Mutating a minibinder against a fumarylacetoacetate hydrolase family protein

The target is a fumarylacetoacetate hydrolase family protein from an unclassified Polynucleobacter, possibly just one domain of it.

Target sequence: MKTVIGALLNFQGVWDRYAPIMNQEPHNKPPLYPVLYIKPVNTWRKSGEPIMLPAGIQEIEIGATLGIVIGKTAVQIEEAAAFSYIQGYLIANDVTIAHEKILRPPIKQKCRDSFCPMSEMIIASDIKNPNNFNISVYINDELKLQNSTKNLVRPIAKLLADITKFMTLNEGDVVLVGTPENLPLARAGDKVSIDISCEGKSIGHLVNFVKQELVS

Starting binder, a 66-residue helical minibinder: MSDFRELKRQIAQRMAELGEEIGNPAAAAEYAELFARVLDRASDDPSNEAALEFFRQQANYYLEDV

Computed backbone of the complex, before any changes:
């Protein structure tokens, strides 16, 4: 059984933007553990399949992220052992309708059909040092964003260890490590490309075209 | 731990309401399953501070009226 689970606020640039708000009502403190959301099965798409803008929506955020495919059941794992639980890596696009209150339930903004394109998985053993993945986003072949998993608040091993303190991760689950700050916007007719690499080794390419859903 | 079962119910109800608003109640069901996985860990070890804090965090984020 597969579940696609995302971690909110896990890029330092995003955390820094929202840290002042988290000390105010209703939160009164930053979260101590990962704040999770889901990309449900209706959102899943392959590379080459369209991203559908809902009626009345003119643009979407391109939530380029790294997906961690879990290879065996993980319960309260140690950080030092975390990579041994990883089957592989993939590229995902956590497509999102922009919203100011990121701490609201993200169903309206993230759980739309086609809002989670994912690449094929690369096997974990193909990546020697999986601590620094470089992320590049192109819209119509123009580079719009570059970032790196070195900027994660919780690096991959820490993220998995912290999640498994409160939740079992099952074989085939996918953990999205987070989305960077300043995400590019895409509109109907755009070609969206996401490339991720680690120490010069590409883990693949994710390419999707944005189409406007017709008003019924 | 009884408080966490009530929080789970309240969060699931809120997710179901939001799913109905967008015509996709299946998304809310997947969220409810996520919270059930956390509750199972809390039920297996009632002293699990991480599971307790997870529910408090998610309740603060997801039950606030919008």
């Amino acid at each position: 059984m597969k579940t696609v689970i995302g971690a909110l606020l896990n890029f330092q640039g995003v955390w820094d933007r929202y840290a002042p708000i988290m000390n105010q009502e209703p939160h009164n403190k930053p979260p101590l553990y990962p704040v999770l959301y889901i990309k449900p099965v209706n959102t899943w798409r392959k590379s080459g399949e369209p991203i559908m803008l809902p009626a009345g929506i003119q643009e979407i955020e391109i939530g380029a992220t790294l997906g961690i495919v879990i290879g065996k059941t993980a319960v309260q794992i140690e950080e030092a052992a975390a990579f041994s639980y990883i089957q592989g890596y993939l590229i995902a696009n956590d497509v999102t309708i922009a919203h100011e209150k990121i701490l609201r339930p993200p169903i309206k903004q993230k759980c739309r059909d086609s809002f989670c394109p994912m690449s094929e998985m690369i096997i974990a053993s193909d990546i020697k040092n999986p601590n620094n993945f470089n992320i590049s986003v192109y819209i119509n072949d123009e580079l719009k964003l570059q970032n790196s998993t070195k900027n994660l608040v919780r690096p991959i091993a820490k993220l998995l260890a912290d999640i498994t303190k409160f939740m079992t991760l099952n074989e085939g689950d996918v953990v999205l490590v987070g989305t960077p700050e300043n995400l590019p916007l895409a509109r109907a007719g755009d070609k969206v490309s996401i490339d991720i690499s680690c120490e010069g080794k590409s883990i693949g390419h994710l390419v999707n075209f944005v189409k406007q859903e017709l008003v019924s | 731990m009884s408080d966490f079962r009530e929080l789970k119910r309240q969060i699931a109800q809120r997710m179901a309401e939001l799913g109905e608003e967008i015509g996709n109640p299946a998304a809310a069901a997947e969220y409810a399953e996520l919270f059930a996985r956390v509750l199972d860990r809390a039920s297996d070890d009632p002293s699990n501070e991480a599971a307790l804090e997870f529910f408090r965090q998610q309740a603060n984020y997801y039950l606030e009226d919008v």

The site includes the target's stretch from Pro31 to Pro40, the region from Leu103 to Cys111, and a patch around Phe166 and Met167. All structures and binding outcomes here are computed, not measured. Each mutant is made from the baseline, the best design so far, and compared with it. Mutations are always in the binder, and the residues they contact are the target's.

1. Neither Phe55, in helix 3, nor the terminal Val66 steadily touches the target. Is F55M + V66Q a worse binder than the starting design? Result: No, it is predicted to bind better and becomes the baseline. Neither new residue makes steady contact either. Binder Asn24 gains a hydrogen bond to target Asn42, but any effect of the mutations seems indirect.

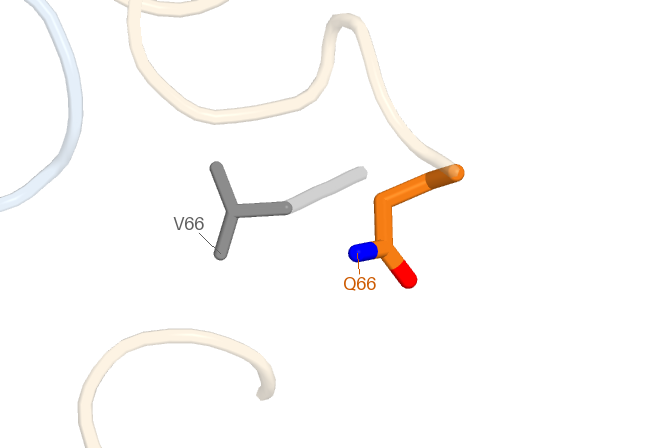
V66Q, with no target residue near enough to draw; close-ups show old side chains gray, new ones orange and target residues blue. Here and below, any dashes link polar atoms that lie close in one sampled model; the text follows the consensus of the predictions, so the two can differ.

2. In helix 3, Ala50 rests against target Tyr33, Lys165 and Phe166. Tyr62 hydrogen-bonds to the Leu36 backbone and lies along Arg104, Pro105 and Pro106. Is A50P + Y62F a better binder? Result: No, it is predicted to be poorer. Pro50 keeps alanine's contacts, while Phe62 retains only Pro105. The missing hydroxyl is a plausible cause, though proline may contribute.

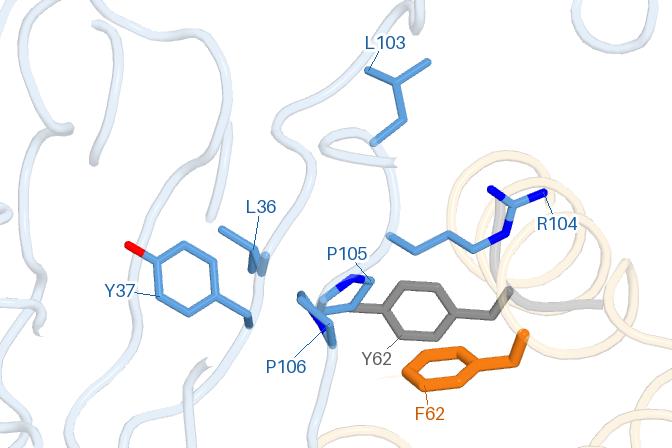
Y62F beside target Leu36 and Arg104 to Pro106.

3. Leu34, in helix 2, contacts target Ile5, Ile38 and Met167. Glu53, in helix 3, forms a salt bridge with Lys29 and touches Leu32 and Tyr33. Does L34M + E53Q lose affinity? Result: No, it gains predicted affinity, and both mutations join the baseline. Met34 trades Ile5 for Leu36, and Gln53 keeps only Tyr33. Flexible methionine may fit this hydrophobic patch better, and the salt bridge appears dispensable.

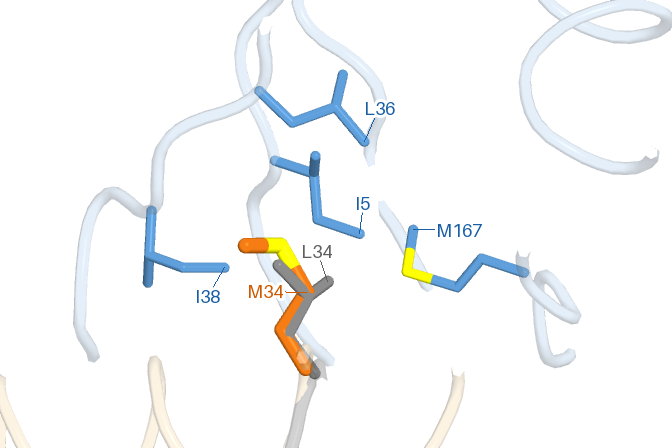
L34M among target Ile5, Leu36, Ile38 and Met167.

4. In helix 3, Ala51 touches target Phe166. Gln57 contacts Pro31 and Tyr33 and hydrogen-bonds to the backbone of Leu32, Tyr33 and Pro34. Would binding suffer with A51M + Q57E? Result: Yes, predicted binding suffers greatly. Met51 adds Tyr33 and Lys165, but Glu57 only grazes Lys29. Glutamate cannot donate hydrogen bonds as glutamine does, which may matter, as may methionine's bulk.

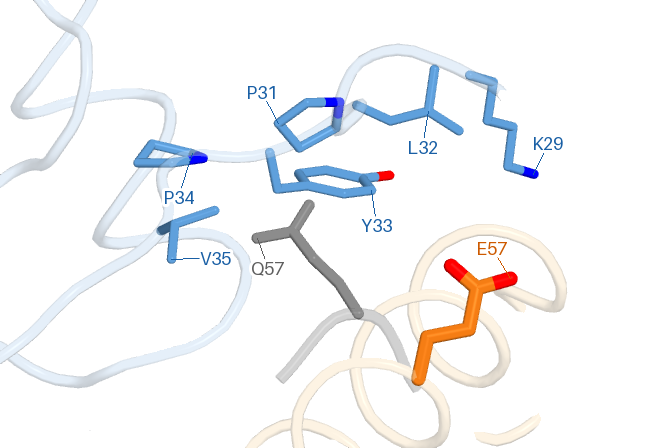
Q57E near target Lys29 and Pro31 to Val35.

5. Tyr61, in helix 3, contacts target His27, Val35 and Leu103, while Tyr62 bonds to the Leu36 backbone. What would you expect from Y61F + Y62F? Result: Expect weaker binding. Phe61 loses His27, and Phe62 again keeps only Pro105. Both Y62F mutants fall behind, suggesting that this hydroxyl helps anchor the ring.

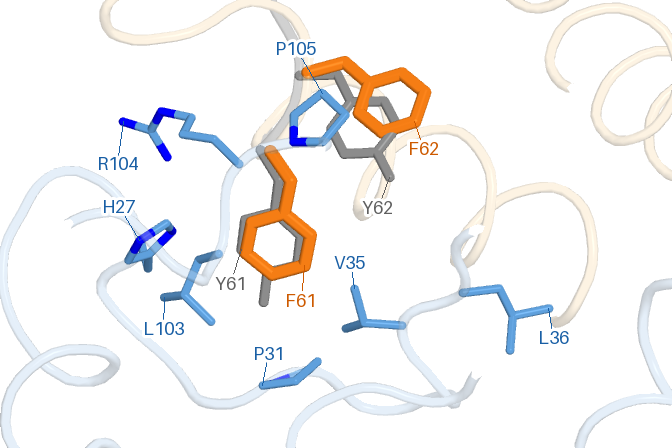
Y61F + Y62F with target His27, Val35, Leu36, Leu103 and Pro105.

6. Gln57 bonds to the target backbone from Leu32 to Pro34, whereas nearby Ala59 has no steady contact. Is Q57E + A59V a worse binder? Result: No, it is predicted to bind about the same, and the baseline stays. Glu57 touches only Pro31, and Val59 stays clear. Those hydrogen bonds can apparently be spared here, so Q57E alone may not explain mutant 4.

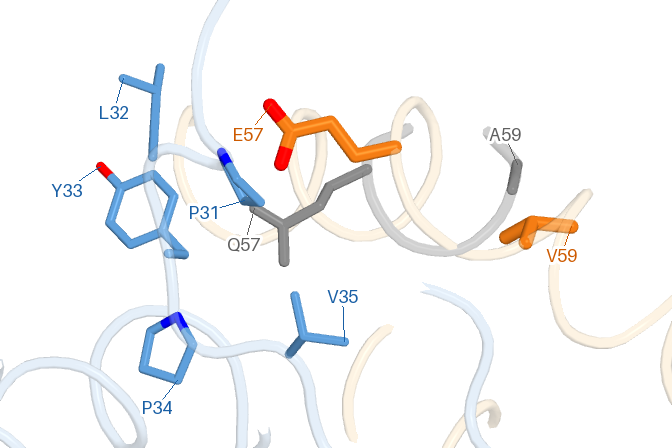
Q57E + A59V with target Pro31 to Val35.

7. Gln57 grips the target loop around Tyr33, and Tyr61 meets His27, Val35 and Leu103. Is Q57E + Y61F a better binder? Result: No, it is predicted to be much poorer. Glu57 keeps Pro31 and the Leu32 backbone bond. Phe61 loses His27 but adds Pro31, Arg104 and Pro105. Elsewhere, binder Met15 and Leu18 leave Pro105, as they also do in mutant 6. The contacts do not explain so large a drop.

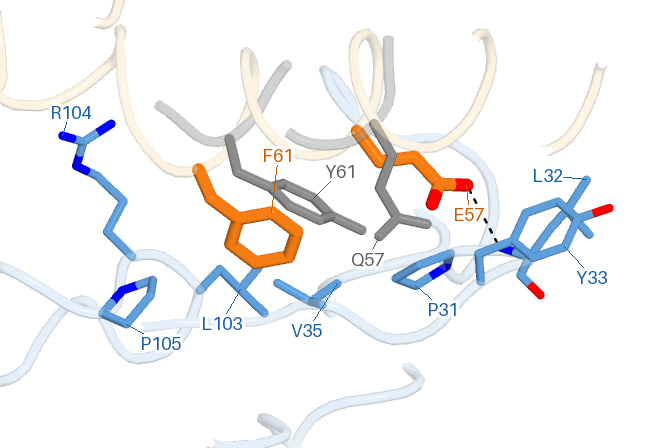
Y61F + Q57E with target Pro31, Leu32, Val35 and Leu103 to Pro105.

8. Arg41, in helix 2, lies against target Val75, Phe166 and Met167 and hydrogen-bonds to Gln76. Tyr61 contacts His27, Val35 and Leu103. Does R41L + Y61F lose affinity? Result: Yes, predicted affinity is lost. Leu41 keeps only Phe166 and Met167, while Phe61 adds Met22 and Pro31. Arginine's reach and polar tip may matter, but every Y61F mutant has fallen behind, so the cause is uncertain.

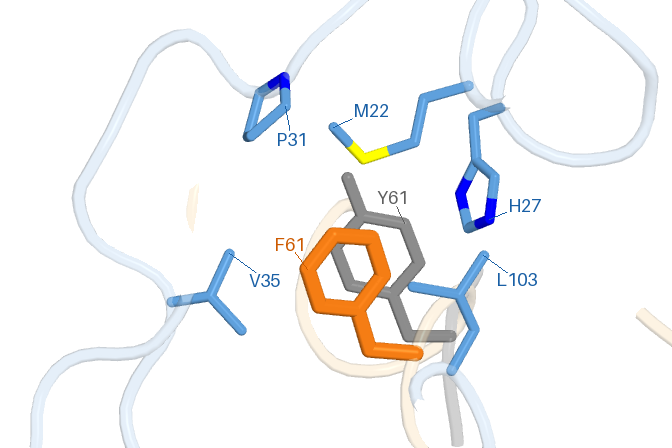
Y61F with target Met22, His27, Pro31, Val35 and Leu103.

9. In helix 2, Tyr31 sits against target Tyr37, Ile38 and Ile107 and hydrogen-bonds to the Ile38 backbone. Val38 touches Met167. Would binding suffer with Y31W + V38N? Result: Yes, predicted binding suffers badly. The binder has no reliable placement, so new contacts cannot be read. A larger ring without the hydroxyl, or a polar group beside Met167, could be responsible.

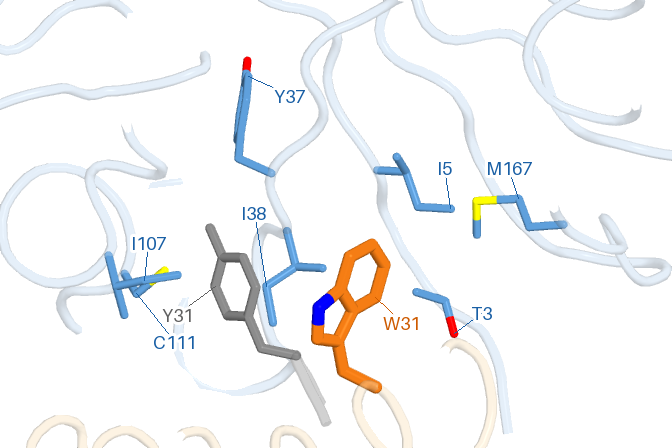
Y31W with target Tyr37, Ile38, Ile107 and Cys111.

10. Glu21, in helix 1, forms a salt bridge with target Lys108, and Val38 touches Met167. What would you expect from E21R + V38M? Result: Expect much weaker binding. Arg21 makes no steady contact, although Met38 adds Leu36. Repulsion from Lys108 is a likely contributor, and crowding at position 38 is possible.

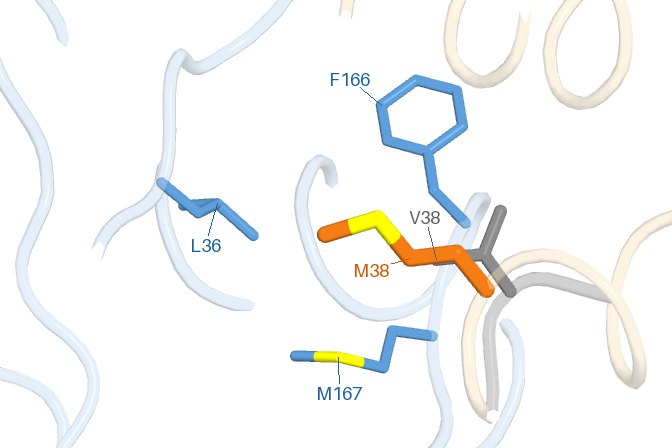
V38M beside target Leu36, Phe166 and Met167.

11. Tyr31 bonds to the target's Ile38 backbone, while Gln58, in helix 3, only brushes Pro34, Val35 and Leu36. Is Y31W + Q58N a worse binder? Result: Yes, it is predicted to bind far worse. Trp31 keeps tyrosine's neighbours and adds Cys111, but loses the hydrogen bond. Asn58 remains marginal. With both Y31W mutants far behind, extra bulk seems a poor substitute for that bond.

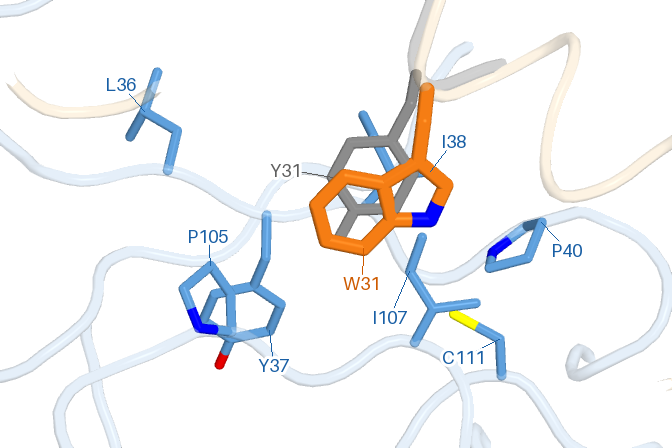
Y31W with target Tyr37, Ile38, Pro40, Ile107 and Cys111.

12. Arg37, in helix 2, forms a salt bridge with target Asp173 and hydrogen-bonds to Thr3 and the Thr168 backbone. Both it and Val38 touch Met167. Is R37E + V38L a better binder? Result: No, it is predicted to be much poorer. The binder shifts, Glu37 has no steady contact, and Leu38 adds Ile5. Negative charge near Asp173 probably hurts, though every replacement of Val38 has also accompanied a large drop.

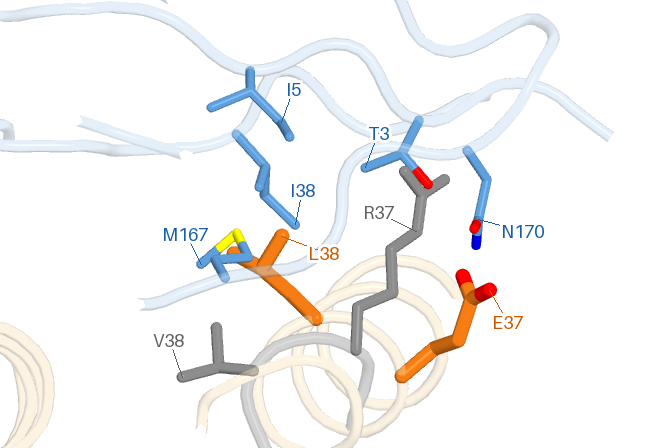
R37E + V38L with target Thr3, Ile5, Ile38, Met167 and Asn170.

13. Tyr31 contacts target Tyr37, Ile38 and Ile107, and Glu64, in the binder's tail, touches Pro26. Does Y31A + E64Q lose affinity? Result: Yes, predicted affinity falls sharply. The binder moves, and Ala31 reaches only Cys111, while Gln64 keeps Pro26. Losing tyrosine's ring and backbone bond is the likelier cause.

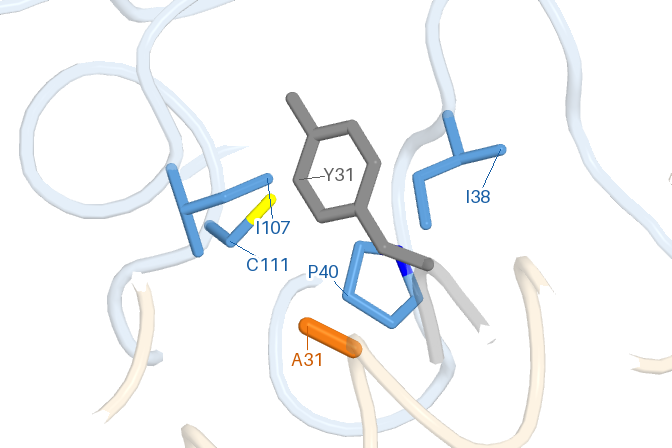
Y31A with target Ile38, Pro40, Ile107 and Cys111.

14. Met34 contacts target Leu36, Ile38 and Met167. Tyr62 bonds to the Leu36 backbone and lies along Arg104 to Pro106. Would binding suffer with M34R + Y62D? Result: Yes, predicted binding suffers. The binder shifts, and Arg34 barely reaches the target. Asp62 forms a salt bridge with Arg104, which apparently cannot offset the lost hydrophobic contacts and backbone bond.

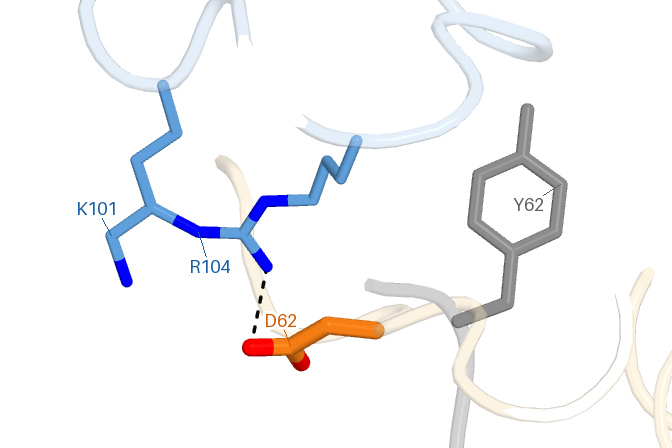
Y62D with target Lys101 and Arg104.

15. In the loop before helix 2, Ala26 has no steady contact, while Glu30 touches target Ile38 and Pro40 and hydrogen-bonds to the Val41 backbone. What would you expect from A26N + E30G? Result: Expect stronger binding, and both mutations are kept. Asn26 skims Pro40 and Asn42, and Gly30 skims Ile38. Binder Asn24 swaps its bonds to Asn42 and Cys111 for one to Asp113. The loop may settle more comfortably, but the contacts do not clearly explain the gain.

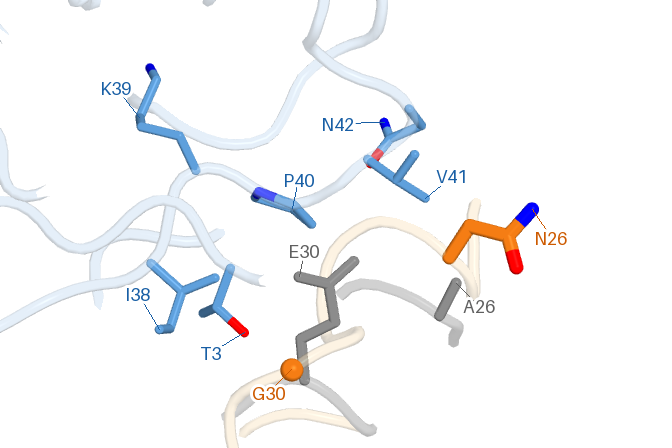
E30G + A26N with target Ile38, Pro40, Val41 and Asn42.

Mutant 15 is the best design overall and is predicted to bind far better than the start, with a confidently modelled interface. It carries A26N + E30G + L34M + E53Q + F55M + V66Q.

Final binder: MSDFRELKRQIAQRMAELGEEIGNPNAAAGYAEMFARVLDRASDDPSNEAALQFMRQQANYYLEDQ

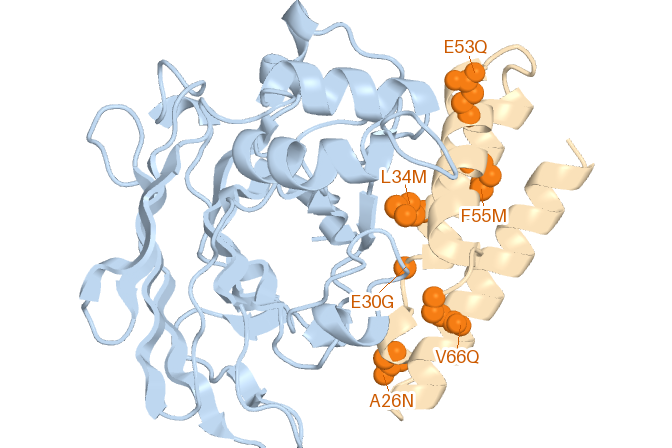
The final complex, with the target pale blue, the binder pale orange and side chains that differ from the start as orange spheres.

What does this target want? Mutations came in pairs, so individual preferences are inferences. The predictions favor tyrosines at binder positions 31 and 62, combining ring contacts with hydrogen bonds to the backbone of target Ile38 and Leu36. They favor Arg37 opposite Asp173, Glu21 opposite Lys108, and hydrophobic Met34 and compact Val38 against Met167. Arg41, Tyr61 and, less firmly, Gln57 are worth keeping, while positions 30 and 53 need no charge. The predictions argue against reversing the charge at 21 or 37, charging 34 or 62, resizing 31, or removing the tyrosine hydroxyls, even where new contacts appear.